# Tuning a helical minibinder against a cytidyltransferase-like protein

The target, a cytidyltransferase-like domain-containing protein from Pseudomonadota: MKKVITYGTFDLFHFGHLEILRRAKKLGEYLVVAISTDKFNEIKDKKCVYPFEHRINIVEAIKYVDEVIPENNWNQKRHDILKNEIDIFTMGNDWEGKFNDLTDICDVIYLPRTPNISATKIKLINNPLSKIRSFDEH

The starting design, a 64-residue minibinder: MDYIAIAEEAELDEGAFLLVVRLMNYSAREDIERNGGISESLLRESDRVFRRVRETKRRRRRRR

Computed backbone of the complex, before any changes:
Amino acid sequence: MKKVITYGTFDLFHFGHLEILRRAKKLGEYLVVAISTDKFNEIKDKKCVYPFEHRINIVEAIKYVDEVIPENNWNQKRHDILKNEIDIFTMGNDWEGKFNDLTDICDVIYLPRTPNISATKIKLINNPLSKIRSFDEH
Amino acid sequence: MDYIAIAEEAELDEGAFLLVVRLMNYSAREDIERNGGISESLLRESDRVFRRVRETKRRRRRRR
């Protein structure tokens, strides 16, 4: 069974995130996704809209995702690969070359990112939940 | 909009999944603008919805 791992924050989940996960899954048969904890994001000086627990709730629900683990620091990737018996490490190609030191323990593949993000179009549409629960009927 | 009905469809259909996520992201941004942060009620609803999607996914993987 070919196991794949990828890493990300996955805040404000959108089509681009889904596409990367779909392509990561297609490299193998079992996809592990490591998600940045809130503490690690603070260390990275990164602010998320959704707390870690909710980001994992969304990602775990995706049909391509077989397992979710926390990402707590920059240095855990080698440990994660060995512990989980990972065959393929993959990231978006904005990281090209940054993880080539992992090639001694697994395949390293960089994926082109999807440029079109559907989340921006949602900002222009009224929130249907708000309308359903509001006093639209007066 | 019935989030529970959509959540069951969302395990089957990527379009439905992305629609739910887009609507919740829109609500989250409104919460930030209004209150300076995401509301507890939206977080609870998100948890209910995606817990249901994960339960459906888990049942189908057991092949029952």

The site ran from target L12–L18 across V49–D66, and the binder covered it mainly with its second and third helices. Everything said here about structures and binding comes from computation rather than measurement.

Each step mutated the parent sequence, meaning the best binder so far, which was replaced only when a variant scored above it.

## Step 1: R61L

Binder R61, on helix 3, formed a salt bridge with target D66 and a hydrogen bond to the K63 backbone, but lay near the like-charged K25. R61L was predicted to be tolerated, without gain. Leucine held no steady contact, so relief from repulsion may have offset the lost bonds.

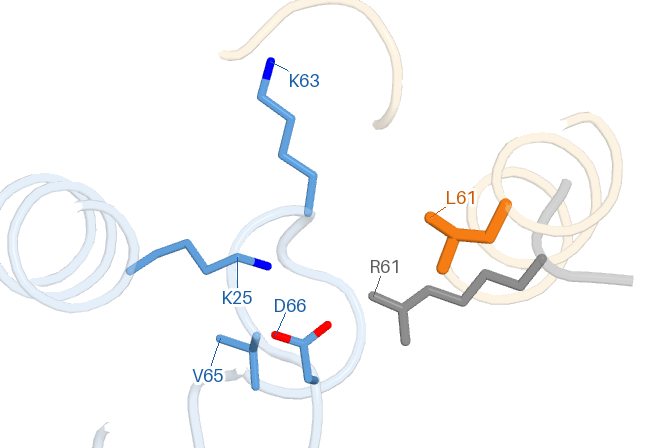
R61L beside target K25, K63, V65 and D66, with the old side chain gray, the new one orange and target residues blue. Each close-up shows one of several predicted models, with close polar atoms joined by dashes; the text follows the consensus of the predictions, so the two can differ.

## Step 2: M24W

Binder M24, on helix 2, hydrogen-bonded through its backbone to target Y50. With M24W, predicted affinity decreased sharply. No reliable binding geometry emerged, perhaps because the bulky indole could not fit so near Y50.

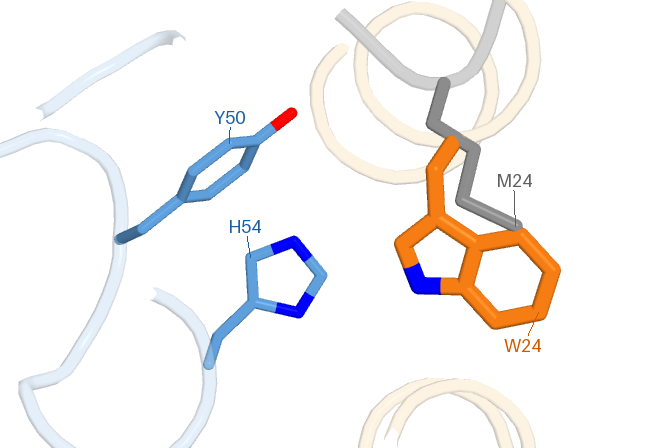
M24W with target Y50 and H54.

## Step 3: R22D/S27Q/F50M

On helix 2, binder R22 grazed target I125 and S27 had no lasting partner; on helix 3, F50 lay against target N57, I58 and A61. The triple mutant scored level with the parent sequence. Methionine covered the same three residues, apparently standing in for the ring, while D22 and Q27 made no steady contacts.

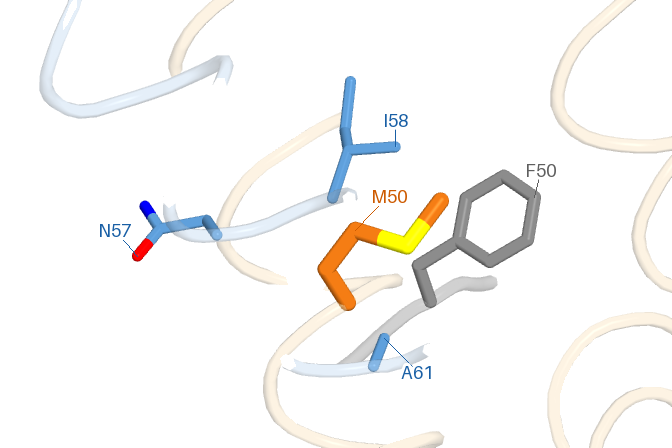
F50M with target N57, I58 and A61.

## Step 4: R22V/Y26E/K57W

Binder R22 again had only its light touch on target I125, and Y26 had no regular contact. K57, on helix 3, hydrogen-bonded to the backbone of target E60, I62 and V65. The combination was predicted to be very damaging, and the complex could not be modelled with confidence. Tryptophan cannot mimic an ammonium group bridging several carbonyls, which makes K57W the likeliest, though unproven, cause.

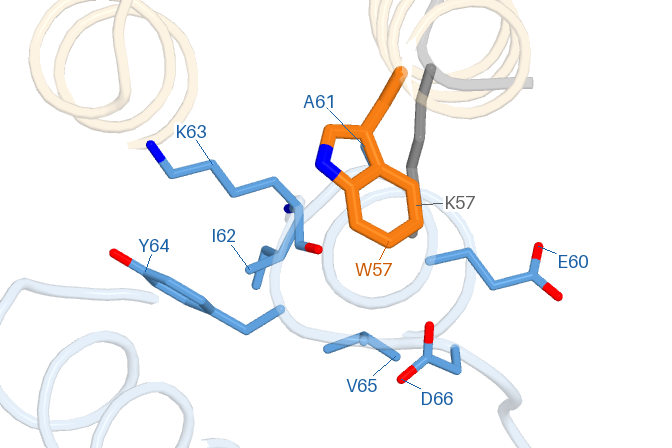
K57W, overlaid on the parent's pose, with target E60 through D66.

## Step 5: E30H/L43S/F50H

Binder E30 had no steady partner, whereas on helix 3, L43 rested on target P51 and H54, and F50 on N57, I58 and A61. This variant scored far below the parent sequence. Its placement was uncertain, plausibly because two hydrophobic contacts had turned polar at once.

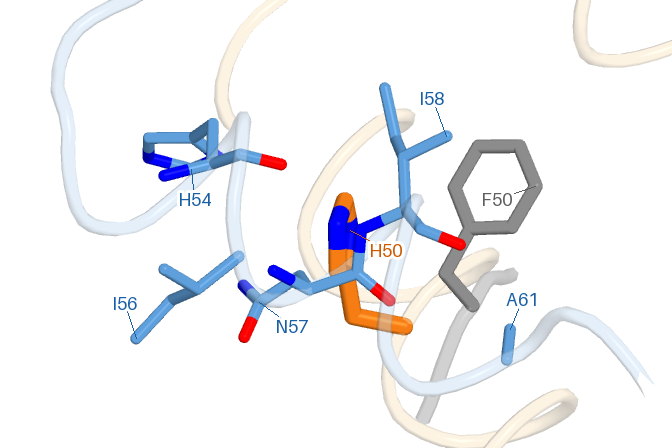
F50H, overlaid on the parent's pose, with target H54, I56, N57, I58 and A61.

## Step 6: A28E

Binder A28, on helix 2, just brushed target V49 and Y50. A28E was computed to be unfavorable. Glutamate reached target L12 and hydrogen-bonded to Y50, but the binder shifted, losing the bond from M24 to Y50 and the salt bridge from E14 to target K63. The longer side chain seemed to cost more than it added.

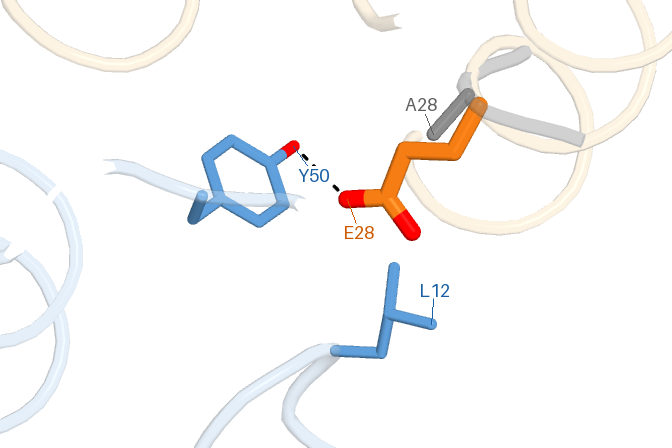
A28E with target L12 and Y50, the old binder overlaid on the new pose.

## Step 7: F17L/L18M/R29L

All three positions lay on helix 2. Binder F17 contacted target F13 and I62, binder L18 met target F15 and L18, and R29 skimmed target L12. Predicted affinity decreased. M18 lay against target F13, H14 and L18, but L29 made only glancing contacts and L17 scarcely reached I62. Losing the aromatic ring was a possible cause.

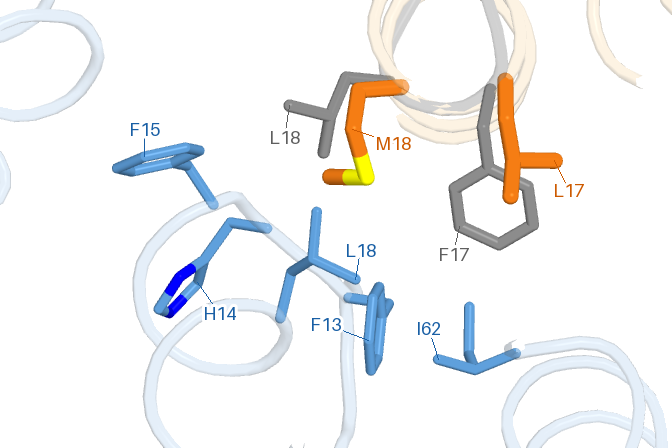
L18M and F17L with target F13, H14, F15, L18 and I62, the old binder overlaid on the new pose.

## Step 8: F50M

Here binder F50, which covered target N57, I58 and A61, changed alone. The mutation was computed to be neutral. Methionine kept all three partners, although hydrogen bonds from binder M24 and R54 dropped away. The position seemed to need hydrophobic bulk more than a ring.

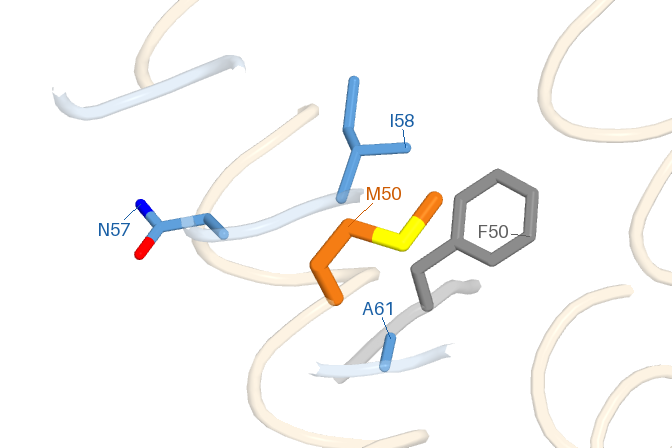
F50M with target N57, I58 and A61.

## Step 9: L19Y/I38V/S46L

Binder L19, on helix 2, had no steady contact, loop residue I38 leaned on target Y50, and S46, on helix 3, only grazed target H54 and I58. Predicted affinity increased, and this variant became the parent sequence.

L46 packed against target Y50, H54 and I58, V38 met V49, and Y19 found no lasting partner. Binder F17 also gained target I58, while E14 lost K63. Replacing a small polar group with leucine plausibly filled a hydrophobic gap, but no mutation was tested separately.

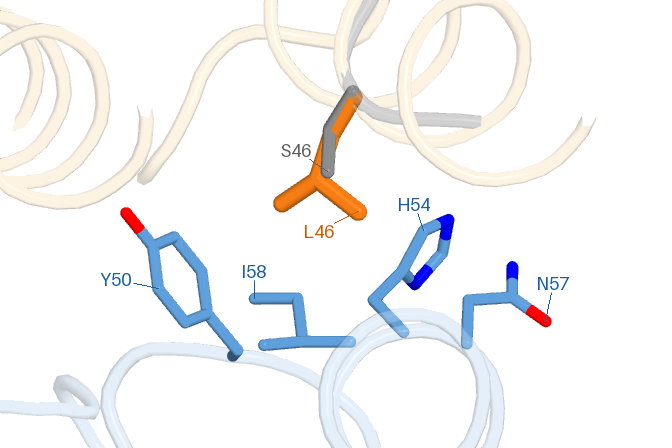
S46L with target Y50, H54, N57 and I58, the old binder overlaid on the new pose.

## Step 10: L12A/L43I/R54Y

Binder L12, in a loop, lightly touched target K63, and L43 sat on P51 and H54. R54, on helix 3, packed against target E60 and A61 and formed a salt bridge with E60. The set was computed to be highly unfavorable. All three replacements kept their neighbors, but the salt bridge vanished, and binder F17 and F50 lost target A61. The missing charge or the altered branching at 43 could have been responsible.

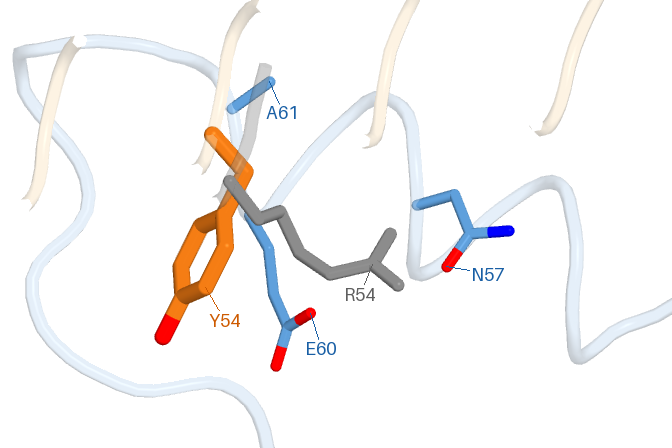
R54Y with target N57, E60 and A61.

## Step 11: L43V

Binder L43, bridging target P51 and H54, was next mutated by itself. Predicted affinity fell steeply. Valine retained only H54, and binder F50 lost target A61. Shorter and branched closer to the backbone, valine probably fitted this surface poorly and is also less suited to a helix.

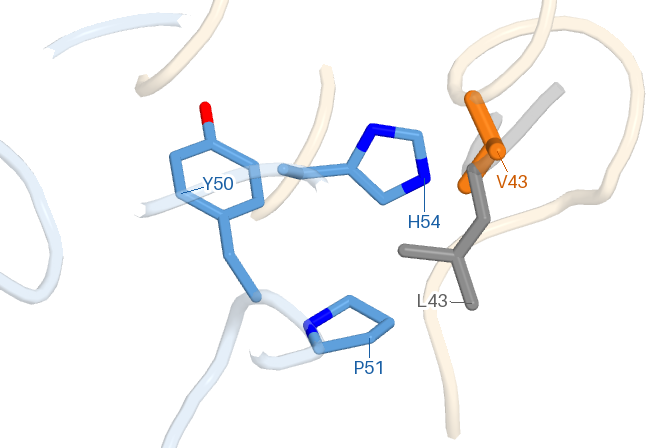
L43V with target Y50, P51 and H54.

## Step 12: N25I

Binder N25, on helix 2, packed against target L12 and Y50 and hydrogen-bonded to both Y50 and the F13 backbone. N25I was predicted to be severely damaging. No dependable pose remained. Isoleucine has no side-chain donor or acceptor, so the amide had probably been fixing the helix in place.

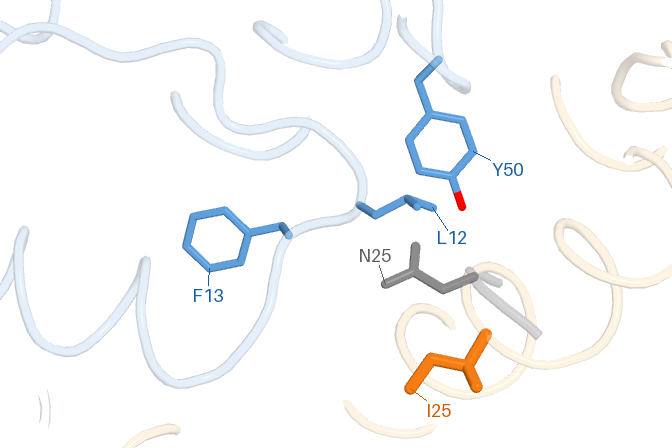
N25I, overlaid on the parent's pose, with target L12, F13 and Y50.

## Step 13: E14I/F17Y/R22H

On helix 2, binder E14 lay against target L18 and hydrogen-bonded to Y64, F17 nestled among target F13, I58, A61 and I62, and R22 contacted target I125. The variant scored far below the parent sequence. The pose moved, I14 lost the hydrogen bond, and H22 had no steady partner. Y17 bonded to the target I58 backbone but packed only against F13 and I62. A hydroxyl may have suited this greasy patch badly, though the other losses could also have mattered.

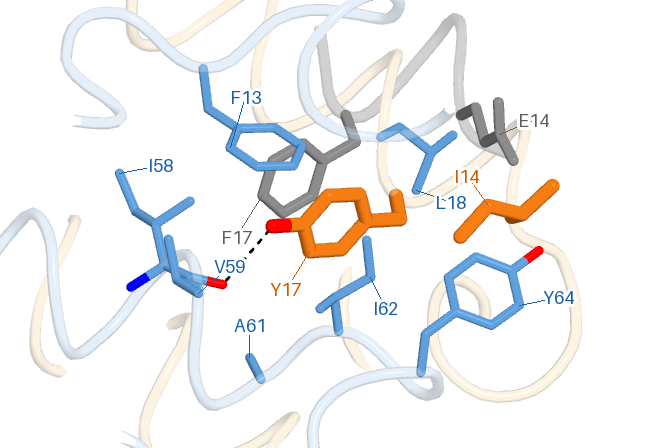
F17Y and E14I with target F13, L18, I58, V59, A61, I62 and Y64.

## Step 14: L18M

Binder L18 now touched target H14, F15 and L18. L18M left predicted affinity essentially unchanged. Flexible methionine kept these partners and added target F13, while binder E14 and K57 lost some packing. This suggested that F17L or R29L lay behind the decrease in step 7, although the parent had differed then.

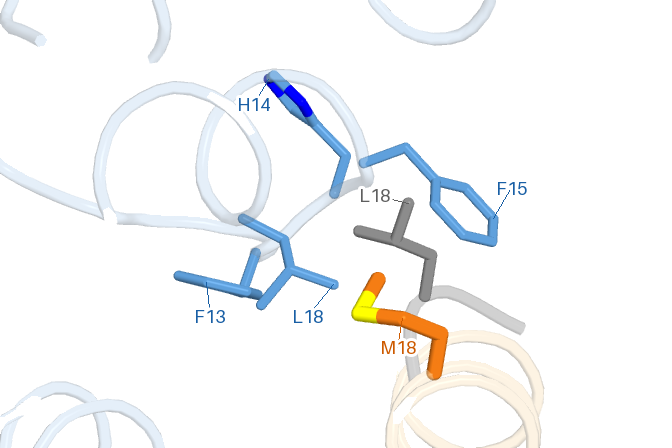
L18M with target F13, H14, F15 and L18.

## Step 15: V53F

Binder V53, on helix 3, rested against target A61. V53F was predicted to be advantageous and was carried forward. The ring itself hardly touched A61. Elsewhere, binder Y19 gained target N127 and K57 gained A61, while R54 lost its salt bridge to E60. The contacts did not clearly explain the benefit, which may have been indirect.

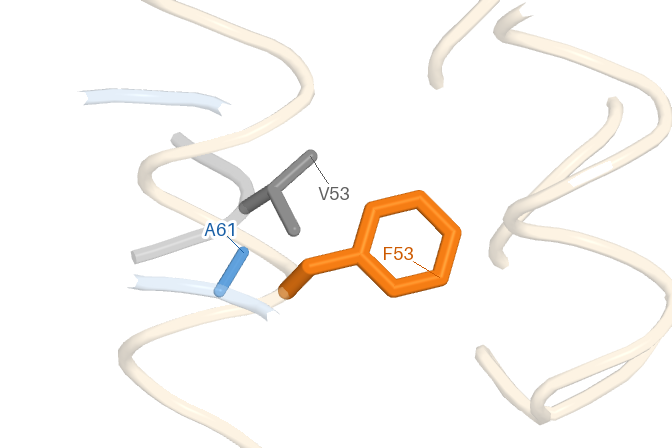
V53F with target A61.

## Step 16: L43Q

Binder L43 still lay across target P51 and H54. L43Q was computed to be strongly unfavorable. Glutamine held only H54, and the binder shifted, with F17, Y19 and V38 releasing target I58, N127 and V49, respectively. Together with the valine result, this implied that both leucine's shape and its nonpolar character mattered.

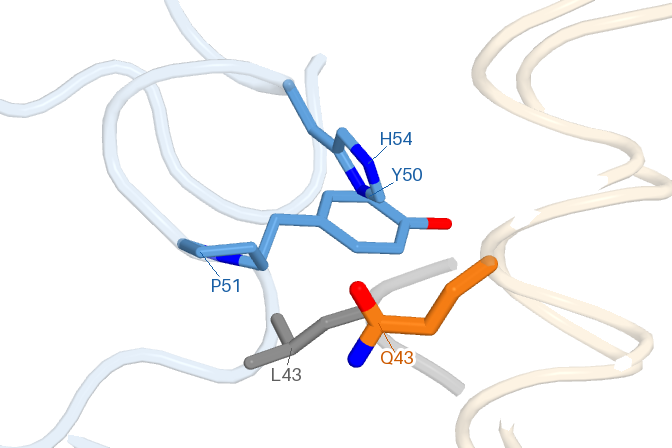
L43Q with target Y50, P51 and H54.

## Step 17: E9F/G15F/L18Y

Binder E9, on helix 1, had no regular contact, G15 on helix 2 brushed target P128, and binder L18 met target F15 and L18. The variant scored below the parent sequence. Neither new phenylalanine found a steady partner. Y18 contacted target H14 and F15 but not L18, and binder Y19 lost target N127 and L129. The added bulk may have disturbed this edge of the interface.

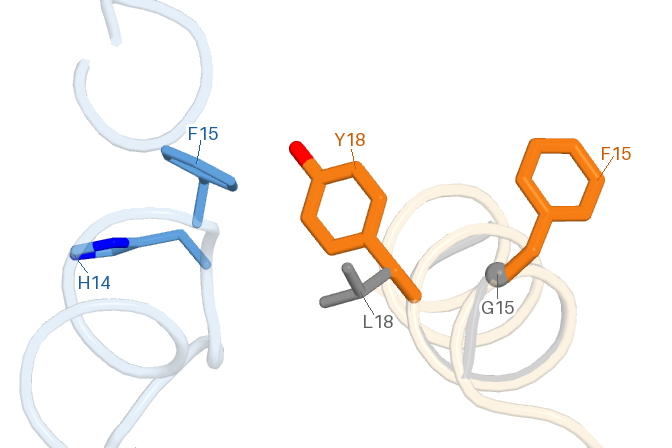
L18Y and G15F with target H14 and F15, the old binder overlaid on the new pose.

## Step 18: A10M/L18I/L43V

Binder A10, on helix 1, skimmed target I132, binder L18 lay on target F15 and L18, and L43 on P51 and H54. Predicted affinity decreased greatly. M10 had no steady contact, I18 reached only target F13, and V43 again missed P51. Given step 11, L43V alone might have accounted for the drop.

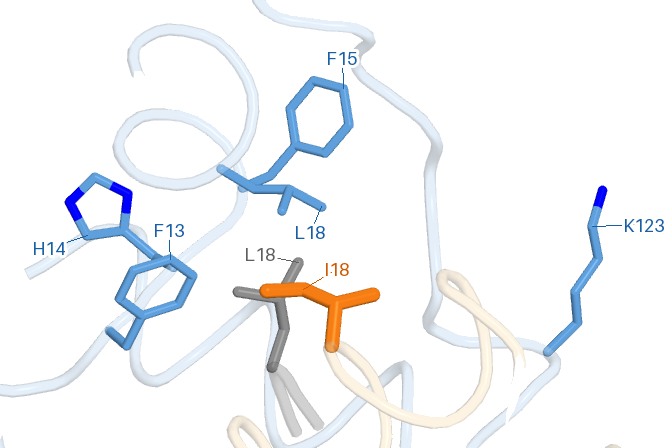
L18I with target F13, H14, F15, L18 and K123.

## The final design and what the target wants

The best design came from step 15, carried L19Y/I38V/S46L/V53F, and scored above the start with a confidently predicted interface: MDYIAIAEEAELDEGAFLYVVRLMNYSAREDIERNGGVSESLLRELDRVFRRFRETKRRRRRRR

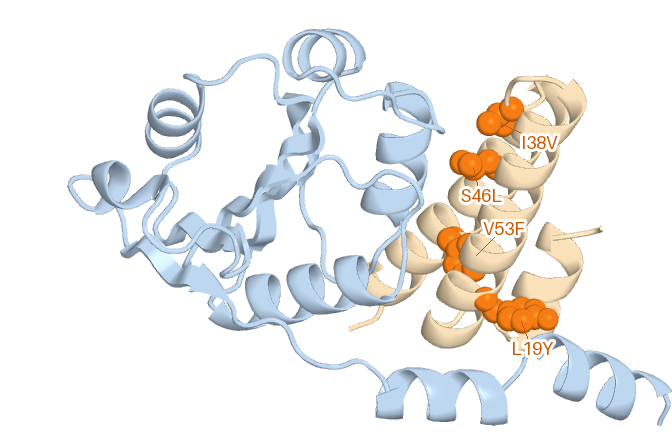
The final complex, with the target pale blue, the binder pale orange and the side chains that differ from the start as orange spheres.

The predictions favored a hydrophobic face held in place by specific polar contacts. The firmest preferences, from single mutations, were binder N25, bonding to target Y50 and the F13 backbone, and L43, spanning target P51 and H54.

Around them, the favored design placed binder F17 among target F13, I58, A61 and I62, and L46 against Y50, H54 and I58. Methionine could replace binder L18 or F50, and phenylalanine was preferred to valine at 53. Binder K57, gripping the target backbone, and E14, bonding to target Y64, appeared worth keeping, although both changed only alongside other mutations. Binder R61 was replaceable by leucine.

The predictions argued against tryptophan at binder position 24, glutamate at 28, isoleucine at 25, and valine or glutamine at 43. Less certainly, they discouraged changing F17 or adding bulky rings around positions 15 and 18.